# Designing a nanobody against a HicB-like antitoxin

The starting design is a 113-residue nanobody that the calculation cannot place reliably on its target, the HicB-like antitoxin domain-containing protein of Lactobacillales. All structures and outcomes here are computed, and none rests on a binding measurement.

Target sequence: MLFYLAVFTQGERYITVTFPDIPSAITQGKTQEEALEMAQEVLGFALEDYEKYPKASDIVELQKQHPESTIAVIGIDMAAYNRRYHSKKAPNPFD

Starting nanobody: DVQLQASGGGSVQAGGSLRLSCVASQNLPRIKPGGWYRQVPGSQRERVALIFGALATYAGSVEGRFTISRDNAKNSIYLQMNNLKPEDSAVYYCRARGDGYYWGQGTQVTVSS

This is the structural model for those sequences.
């Protein structure tokens, strides 16, 4: 089970979600619920290409850097994620 | 149960442009992640571009030349490739997540010197 911090920043129309430790993982939602759902989706999708997973930042230090944003812990089980990925039907061109 | 159909590949001279299209067979509700990948035979696949909602990230080798975009009404993801180089020659694959994880069939891009 891996845990990464997500930074939720309210814009005019969207809540933007970034992962400081995973630069390629960026998404958004119109509501907090949608933004959280999208954060969980993008975390798995972005982590697929890592052989070694990035080190997670400390929440106390990150909150100091983003005083007007909400920080949440997003968890993922990459073993379960990868098993589900390999069970899908469309040919994986890289297997 | 989504099928992805990729198209738009072809042959072009260096400096040219191509636009790849990836059409999903079903509505992909909500903002779901999508992307384009490429592979040269005998090499590992390379992630070229990802799109999450209206936001995009790119591999360093294509940044400034390639643009990924999405049209949710058409269930489509596009890759505009400008200023193409011979190093961009590869089979290009789109990927999207809906109810599961899906890959499109490859489309060949060939850039001649």
């Amino acid at each position: 089970m891996l845990f990464y911090l997500a930074v939720f920043t309210q814009g005019e129309r969207y809540i933007t979600v970034t992962f400081p430790d995973i630069p390629s993982a960026i998404t958004q939602g119109k509501t907090q619920e949608e933004a959280l759902e999208m954060a969980q989706e993008v975390l798995g999708f972005a982590l697929e290409d890592y052989e070694k997973y990035p080190k997670a930042s400390d929440i106390v230090e990150l909150q100091k850097q983003h005083p007007e944003s909400t920080i949440a812990v997003i968890g993922i089980d990459m073993a379960a994620y990868n098993r589900r990925y390999h069970s899908k039907k469309a040919p994986n061109p890289f297997d | 149960d989504v099928q992805l159909q990729a198209s738009g590949g072809g042959s072009v001279q260096a400096g040219g442009s191509l636009r790849l299209s990836c059409v999903a067979s079903q509505n992909l509700p909500r903002i779901k992640p999508g992307g384009w990948y490429r592979q040269v035979p005998g090499s590992q696949r390379e992630r070229v571009a990802l799109i999450f909602g209206a936001l995009a990230t790119y591999a360093g080798s294509v940044e400034g030349r390639f643009t990924i975009s999405r049209d949710n009404a058409k269930n489509s993801i596009y890759l505009q490739m400008n200023n193409l180089k011979p190093e961009d020659s590869a089979v290009y694959y789109c990927r999207a997540r809906g109810d599961g994880y899906y890959w499109g069939q490859g489309t060949q891009v060939t850039v001649s010197s």

Numbering is sequential along each chain, not an antibody scheme. Every change is in the nanobody.

## 1. Positions 97 and 101

Problem: What follows from changing R to H at position 97 and Y to F at position 101, CDR3 residues with no assignable contacts?

Solution: The calculation disfavors the pair. Placement remains uncertain, so contacts offer no explanation, and the starting design stays the current lead.

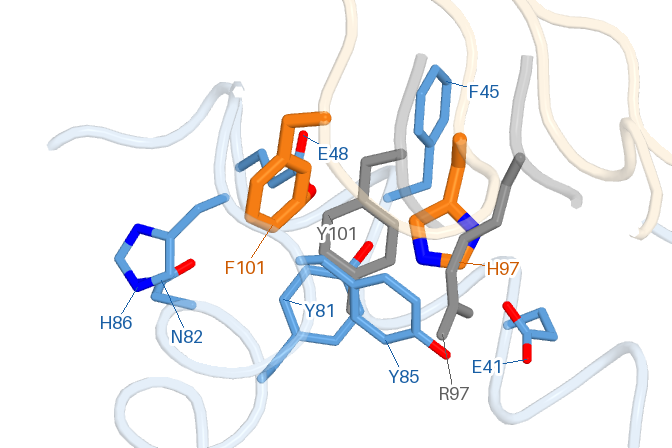
Y to F at 101 and R to H at 97 near target E41, E48 and Y85, with old side chains gray, new ones orange and target residues blue. The close-ups each come from a single predicted structure, whose polar contacts are dashed; the text follows the consensus of the predictions, so the two can differ.

## 2. Position 57

Problem: CDR2's T57 also has no known partner. What does T to S at position 57 do?

Solution: Predicted affinity is essentially unchanged. Removing the methyl group leaves the pose unresolved, and threonine stays.

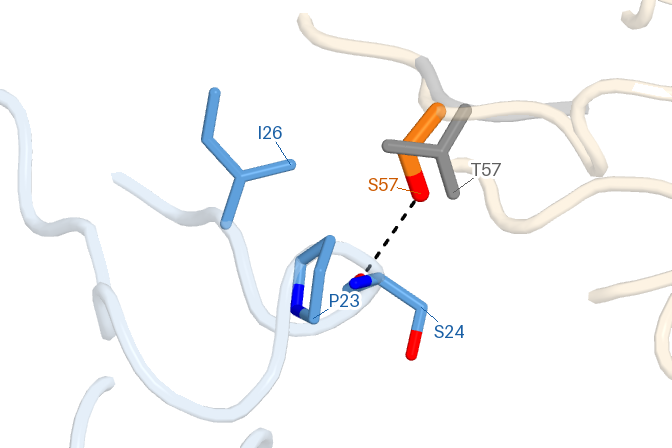
T to S at 57, with target P23, S24 and I26.

## 3. Position 101

Problem: With the tyrosine's contacts still undefined, how does Y to T at position 101 fare?

Solution: It is expected to enhance affinity and becomes the current lead. In the pose that emerges, T101 hydrogen-bonds to target E48, rests against target H86 and forms a backbone-to-backbone hydrogen bond with target Y85. A short polar side chain probably lets CDR3 approach more closely than a ring does.

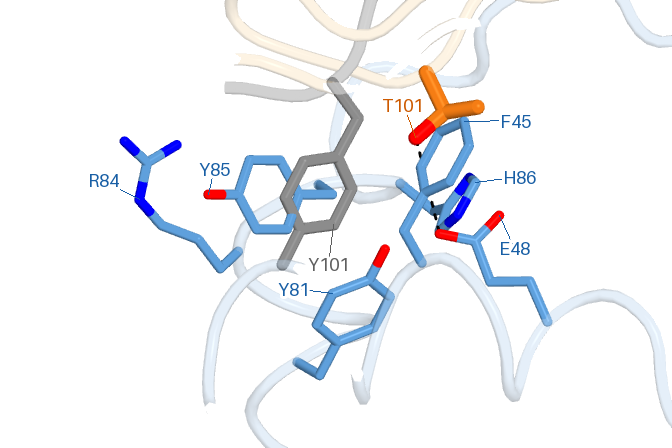
Y to T at 101, with target E48, Y85 and H86.

## 4. Position 34

Problem: The nanobody's G34, in CDR1, grazes target F45. What comes of G to T at position 34?

Solution: The calculation disfavors it, and glycine stays. The pose becomes unreliable, perhaps because a branched side chain crowds this spot or restricts the backbone.

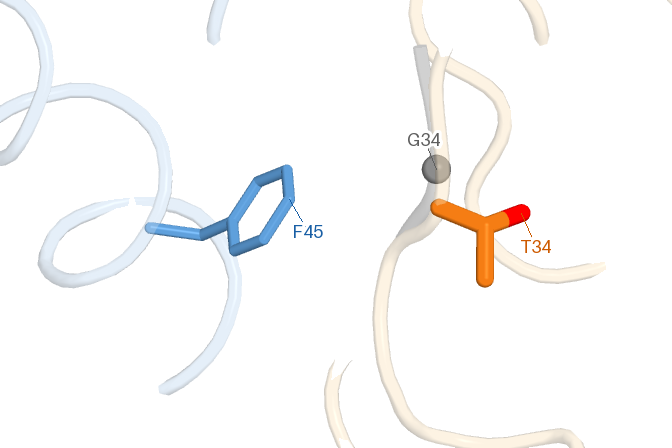
G to T at 34, with target F45.

## 5. Position 52

Problem: CDR2's F52 lies against target I26, V42 and F45. How does F to M at position 52 compare?

Solution: The prediction is about level, so phenylalanine remains. Methionine contacts target T27, M38, E41 and V42. Nanobody R47 gains a hydrogen bond to the backbone of target A46, while nanobody R95 loses one to that of target F45. This patch seems to accept either large hydrophobic side chain.

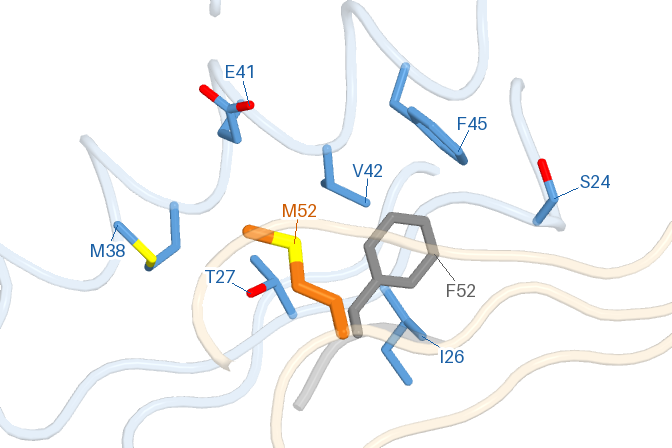
F to M at 52, with target I26, T27, M38, V42 and F45.

## 6. Position 97

Problem: Nanobody R97 forms salt bridges with target E41 and E48, lies against target F45, Y81 and Y85, and hydrogen-bonds to those tyrosines. What happens with R to F at position 97?

Solution: The change is expected to reduce affinity sharply and is dropped. No dependable pose survives. A ring can supply packing, but presumably cannot replace arginine's charge and hydrogen bonds.

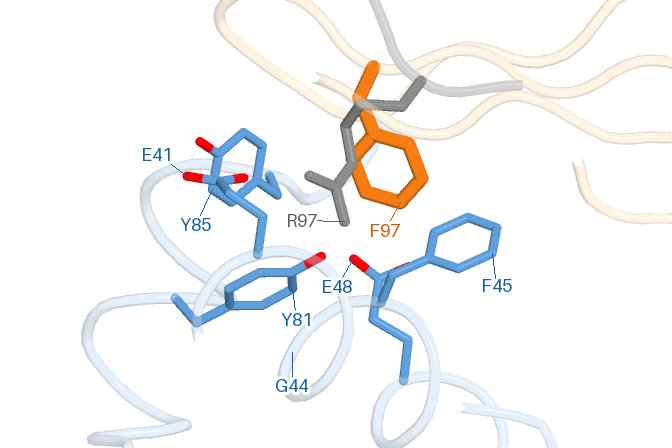
R to F at 97, with target E41, E48, Y81 and Y85.

## 7. Position 97

Problem: At the same site, among the target's glutamates and aromatic rings, what does R to E at position 97 do?

Solution: It is strongly disfavored by the calculation, and arginine stays. Placement is again uncertain, plausibly because a negative charge is repelled by target E41 and E48.

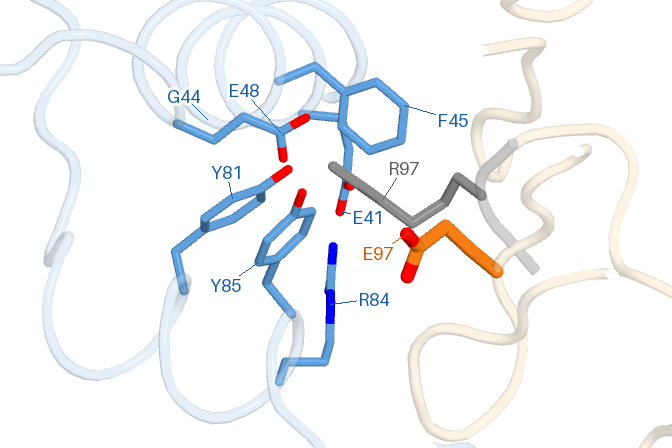
R to E at 97, with target E41, F45 and E48.

## 8. Position 55

Problem: CDR2's L55 covers the target strand at I26, T27 and Q28. How does L to A at position 55 fare?

Solution: Predicted affinity falls, and leucine is retained. The pose loses its certainty, suggesting that this version of the loop relies on leucine's larger surface.

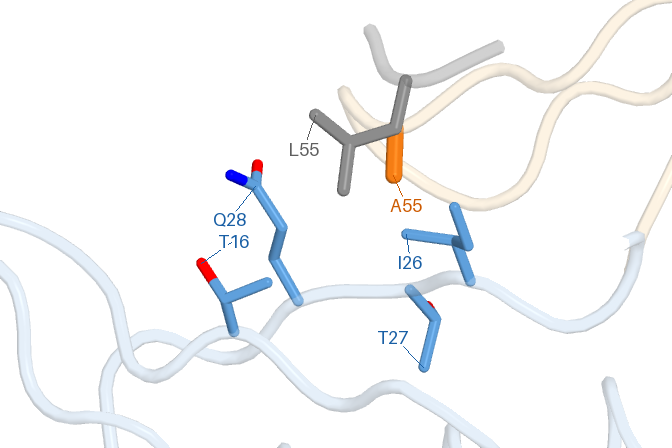
L to A at 55, with target I26, T27 and Q28.

## 9. Position 55

Problem: Against those same strand residues, what is the effect of L to H at position 55?

Solution: The calculation disfavors it, leaving the current lead in place. Histidine keeps leucine's partners and hydrogen-bonds to target Q28, while nanobody T57 loses its hydrogen bond to the backbone of target S24. The contacts do not clearly explain the decline, but an added hydrogen bond is no guarantee of a gain.

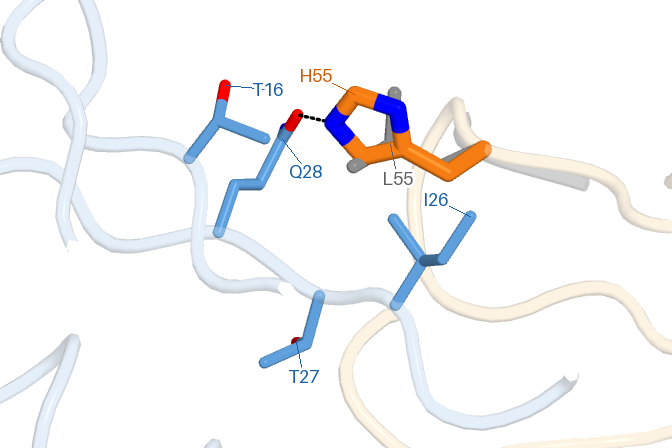
L to H at 55, with target I26, T27 and Q28.

## 10. Position 97

Problem: Nanobody R97 reaches target E41, E48 and the neighboring rings. What follows from R to T at position 97?

Solution: This is expected to reduce affinity and is set aside. Threonine touches only target Y85. Nanobody R47 loses contact with target S24, and nanobody T101 loses its hydrogen bond to target E48. A short, neutral side chain apparently cannot span the site.

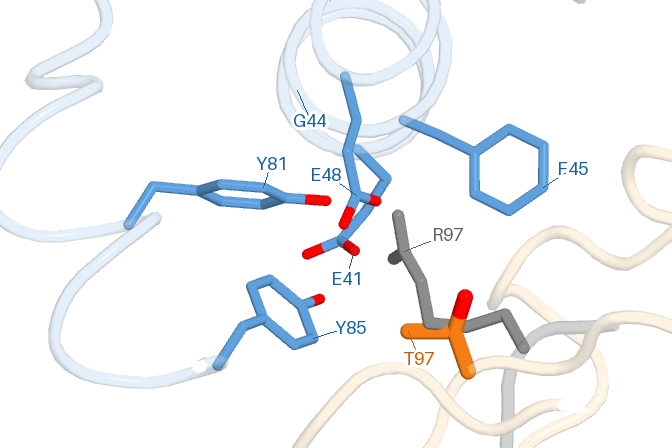
R to T at 97, with target E41, E48 and Y85.

## 11. Positions 33 and 53

Problem: CDR1's P33 rests on target F45, and CDR2's G53 has no lasting partner. What do P to G at position 33 and G to N at position 53 do together?

Solution: The calculation strongly favors the pair, which becomes the current lead. G33 only brushes target F45, while N53 lies against target M38 and hydrogen-bonds with target Q28, using the backbone of each residue. Packing is lost between nanobody R95, R97 and W103 and target E48, Y81 and N92, respectively. Firmer attachment to the strand may outweigh those losses, though neither change can be credited alone.

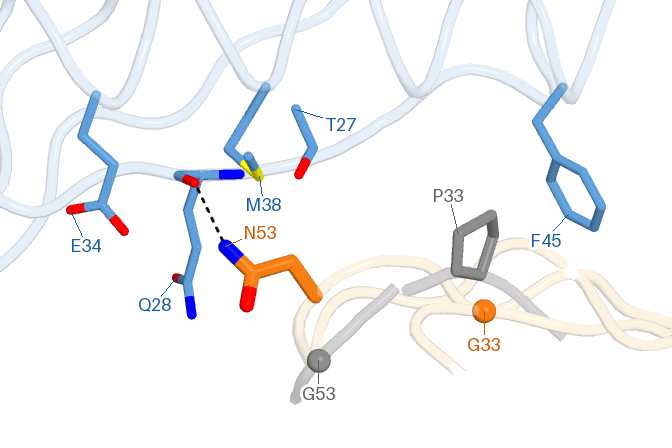
G to N at 53 and P to G at 33, with target Q28, M38 and F45.

## 12. Position 54

Problem: CDR2's A54 skims target Q28. What comes of A to G at position 54?

Solution: It is expected to enhance affinity and is carried forward. Glycine's contact is just as faint. Nanobody W103 regains target N92, and nanobody K32 loses a salt bridge to target E41. Local contacts do not explain the gain, though glycine may ease the loop's turn.

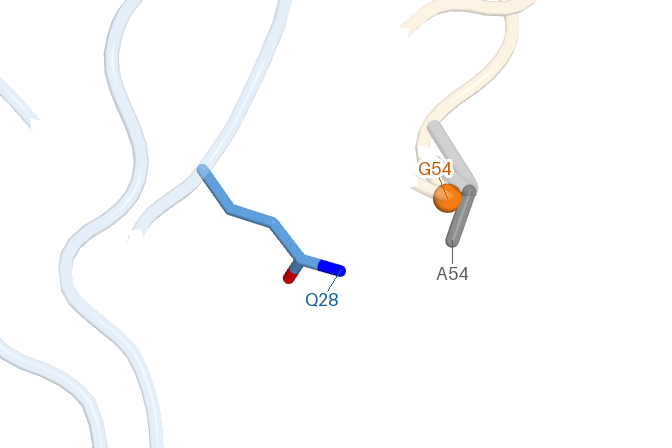
A to G at 54, with target Q28.

## 13. Position 56

Problem: CDR2's A56 makes glancing contact with target I26. How does A to S at position 56 compare?

Solution: The calculation is indifferent, and alanine stays. Serine finds no consistent partner, so its hydroxyl seems to add little.

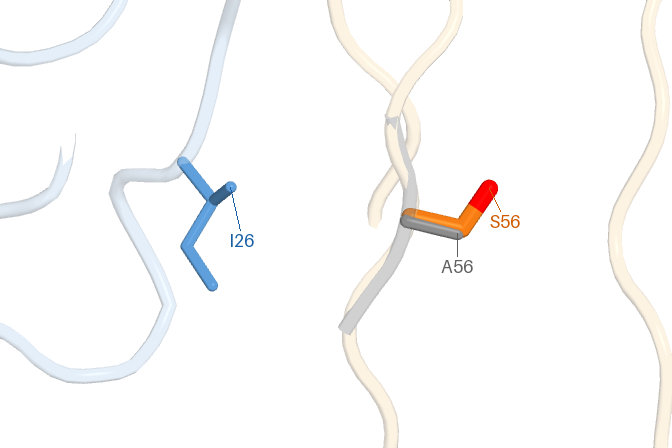
A to S at 56, with target I26.

## 14. Positions 52 and 97

Problem: Nanobody F52 contacts target T27, M38, E41, V42 and F45, with a backbone hydrogen bond to T27. Nanobody R97 pairs with target E41, hydrogen-bonds to target Y81 and rests on target F45 and Y85. What follows from F to G at position 52 with R to Q at position 97?

Solution: A large drop in affinity is expected, and both are discarded. G52 merely grazes target I26 and T27. Q97 touches target F45 and hydrogen-bonds to the backbone of target E41, whose charge now pairs with nanobody K32. Nanobody N53 gains a backbone hydrogen bond to target T27, but nanobody T101 loses its bond to target Y85. Lost bulk and lost charge may both contribute.

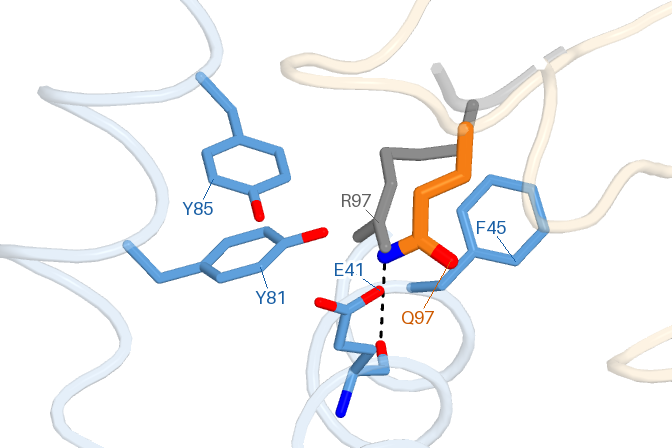
R to Q at 97, with target E41, F45, Y81 and Y85.

## 15. Position 55

Problem: In the current lead, L55 still covers target I26, T27 and Q28. What does L to A at position 55 do here?

Solution: It is favored by the calculation and kept. Alanine holds the same partners. Nanobody R95 regains packing against target E48, while nanobody T57 loses its hydrogen bond to the backbone of target S24. This change was disfavored in design 8; the intervening changes at 33, 53 and 54 may have seated the loop so that leucine's bulk is unnecessary.

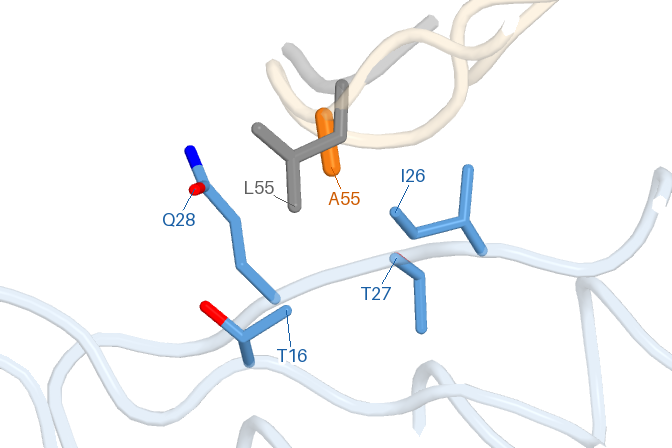
L to A at 55, with target I26, T27 and Q28.

## 16. Position 98

Problem: CDR3's G98 lightly touches target Y85. What is the effect of G to R at position 98?

Solution: The change is expected to reduce affinity, so glycine remains. Arginine makes only the same marginal contact. It may cost backbone freedom without finding an acidic partner.

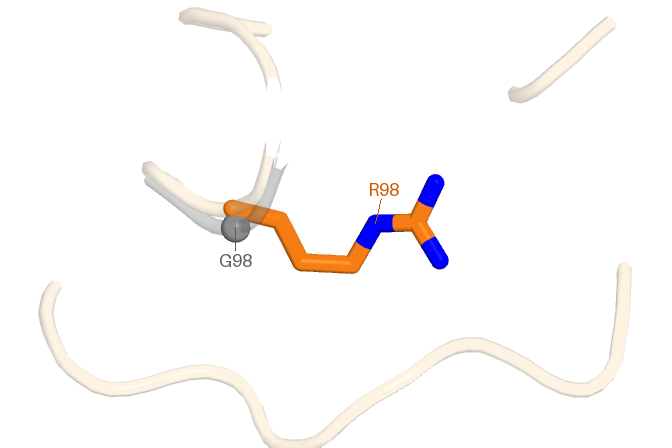
G to R at 98, with no target residue close enough to draw.

## 17. Positions 95 and 99

Problem: Nanobody R95 forms salt bridges with target E48 and D49, lies against target F45 and E48, and hydrogen-bonds to the F45 backbone. Nanobody D99 skims target R84 and Y85. How do R to K at position 95 and D to M at position 99 fare?

Solution: Predicted affinity holds steady, and the current lead is retained. Lysine keeps the salt bridges and the target F45 contact, but not the hydrogen bond, and neither it nor nanobody T101 packs against target E48. M99 stays peripheral. Preserving the positive charge probably explains the tolerance.

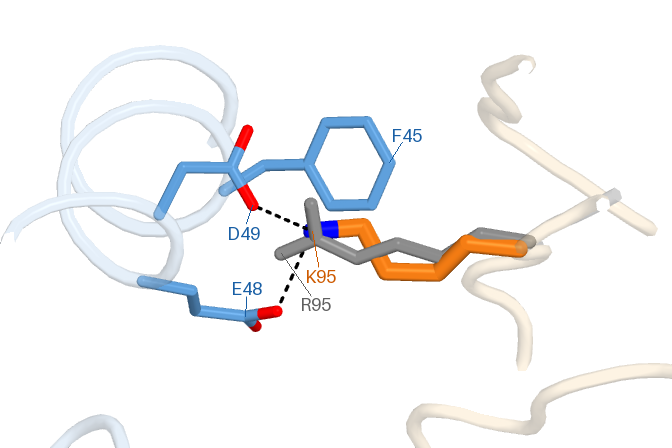
R to K at 95, with target F45, E48 and D49.

## What this target wants

Design 15 is the best overall, strongly favored over the start and with a confidently predicted interface. It carries P to G at position 33, G to N at 53, A to G at 54, L to A at 55 and Y to T at 101.

Final nanobody: DVQLQASGGGSVQAGGSLRLSCVASQNLPRIKGGGWYRQVPGSQRERVALIFNGAATYAGSVEGRFTISRDNAKNSIYLQMNNLKPEDSAVYYCRARGDGTYWGQGTQVTVSS

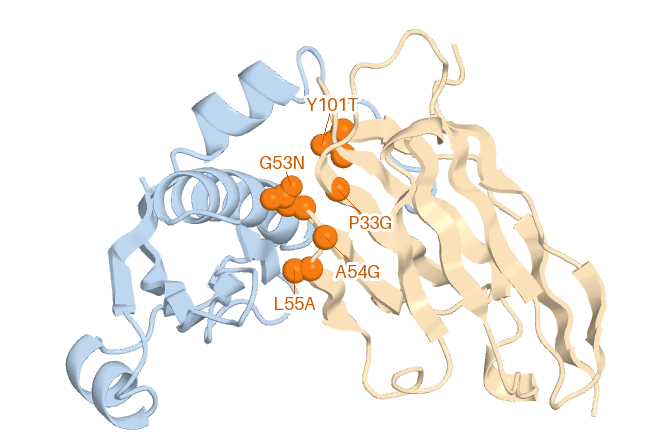
The final complex, with the target pale blue, the nanobody pale orange and side chains that differ from the start as orange spheres.

The predictions favor long, positive side chains facing the target's acidic helix. Nanobody R97 pairs with target E41, and R95 with target E48 and D49, while both lie against target F45. Lysine appears tolerable at 95. Nearby, the small polar T101 hydrogen-bonds to target E48 and, through its backbone, to target Y85.

In CDR2, they favor a large hydrophobic residue at 52, against target M38 and V42. N53, introduced together with G33, hydrogen-bonds to target Q28 and E34. With that pair present, glycine suits 54, and alanine then suits 55.

Untested nanobody residues complete the modelled interface. Y37 and R47 engage target D49, L50 rests on target S24, and Q39, R45, Y93 and W103 surround the target's tail from N92 to F94.

The predictions argue against replacing R97, especially with an acidic or aromatic residue, and against stripping 52 and 97 together. They also disfavor threonine at 34, histidine at 55 and arginine at 98. Shrinking 55 is favored only once the neighboring changes are in place.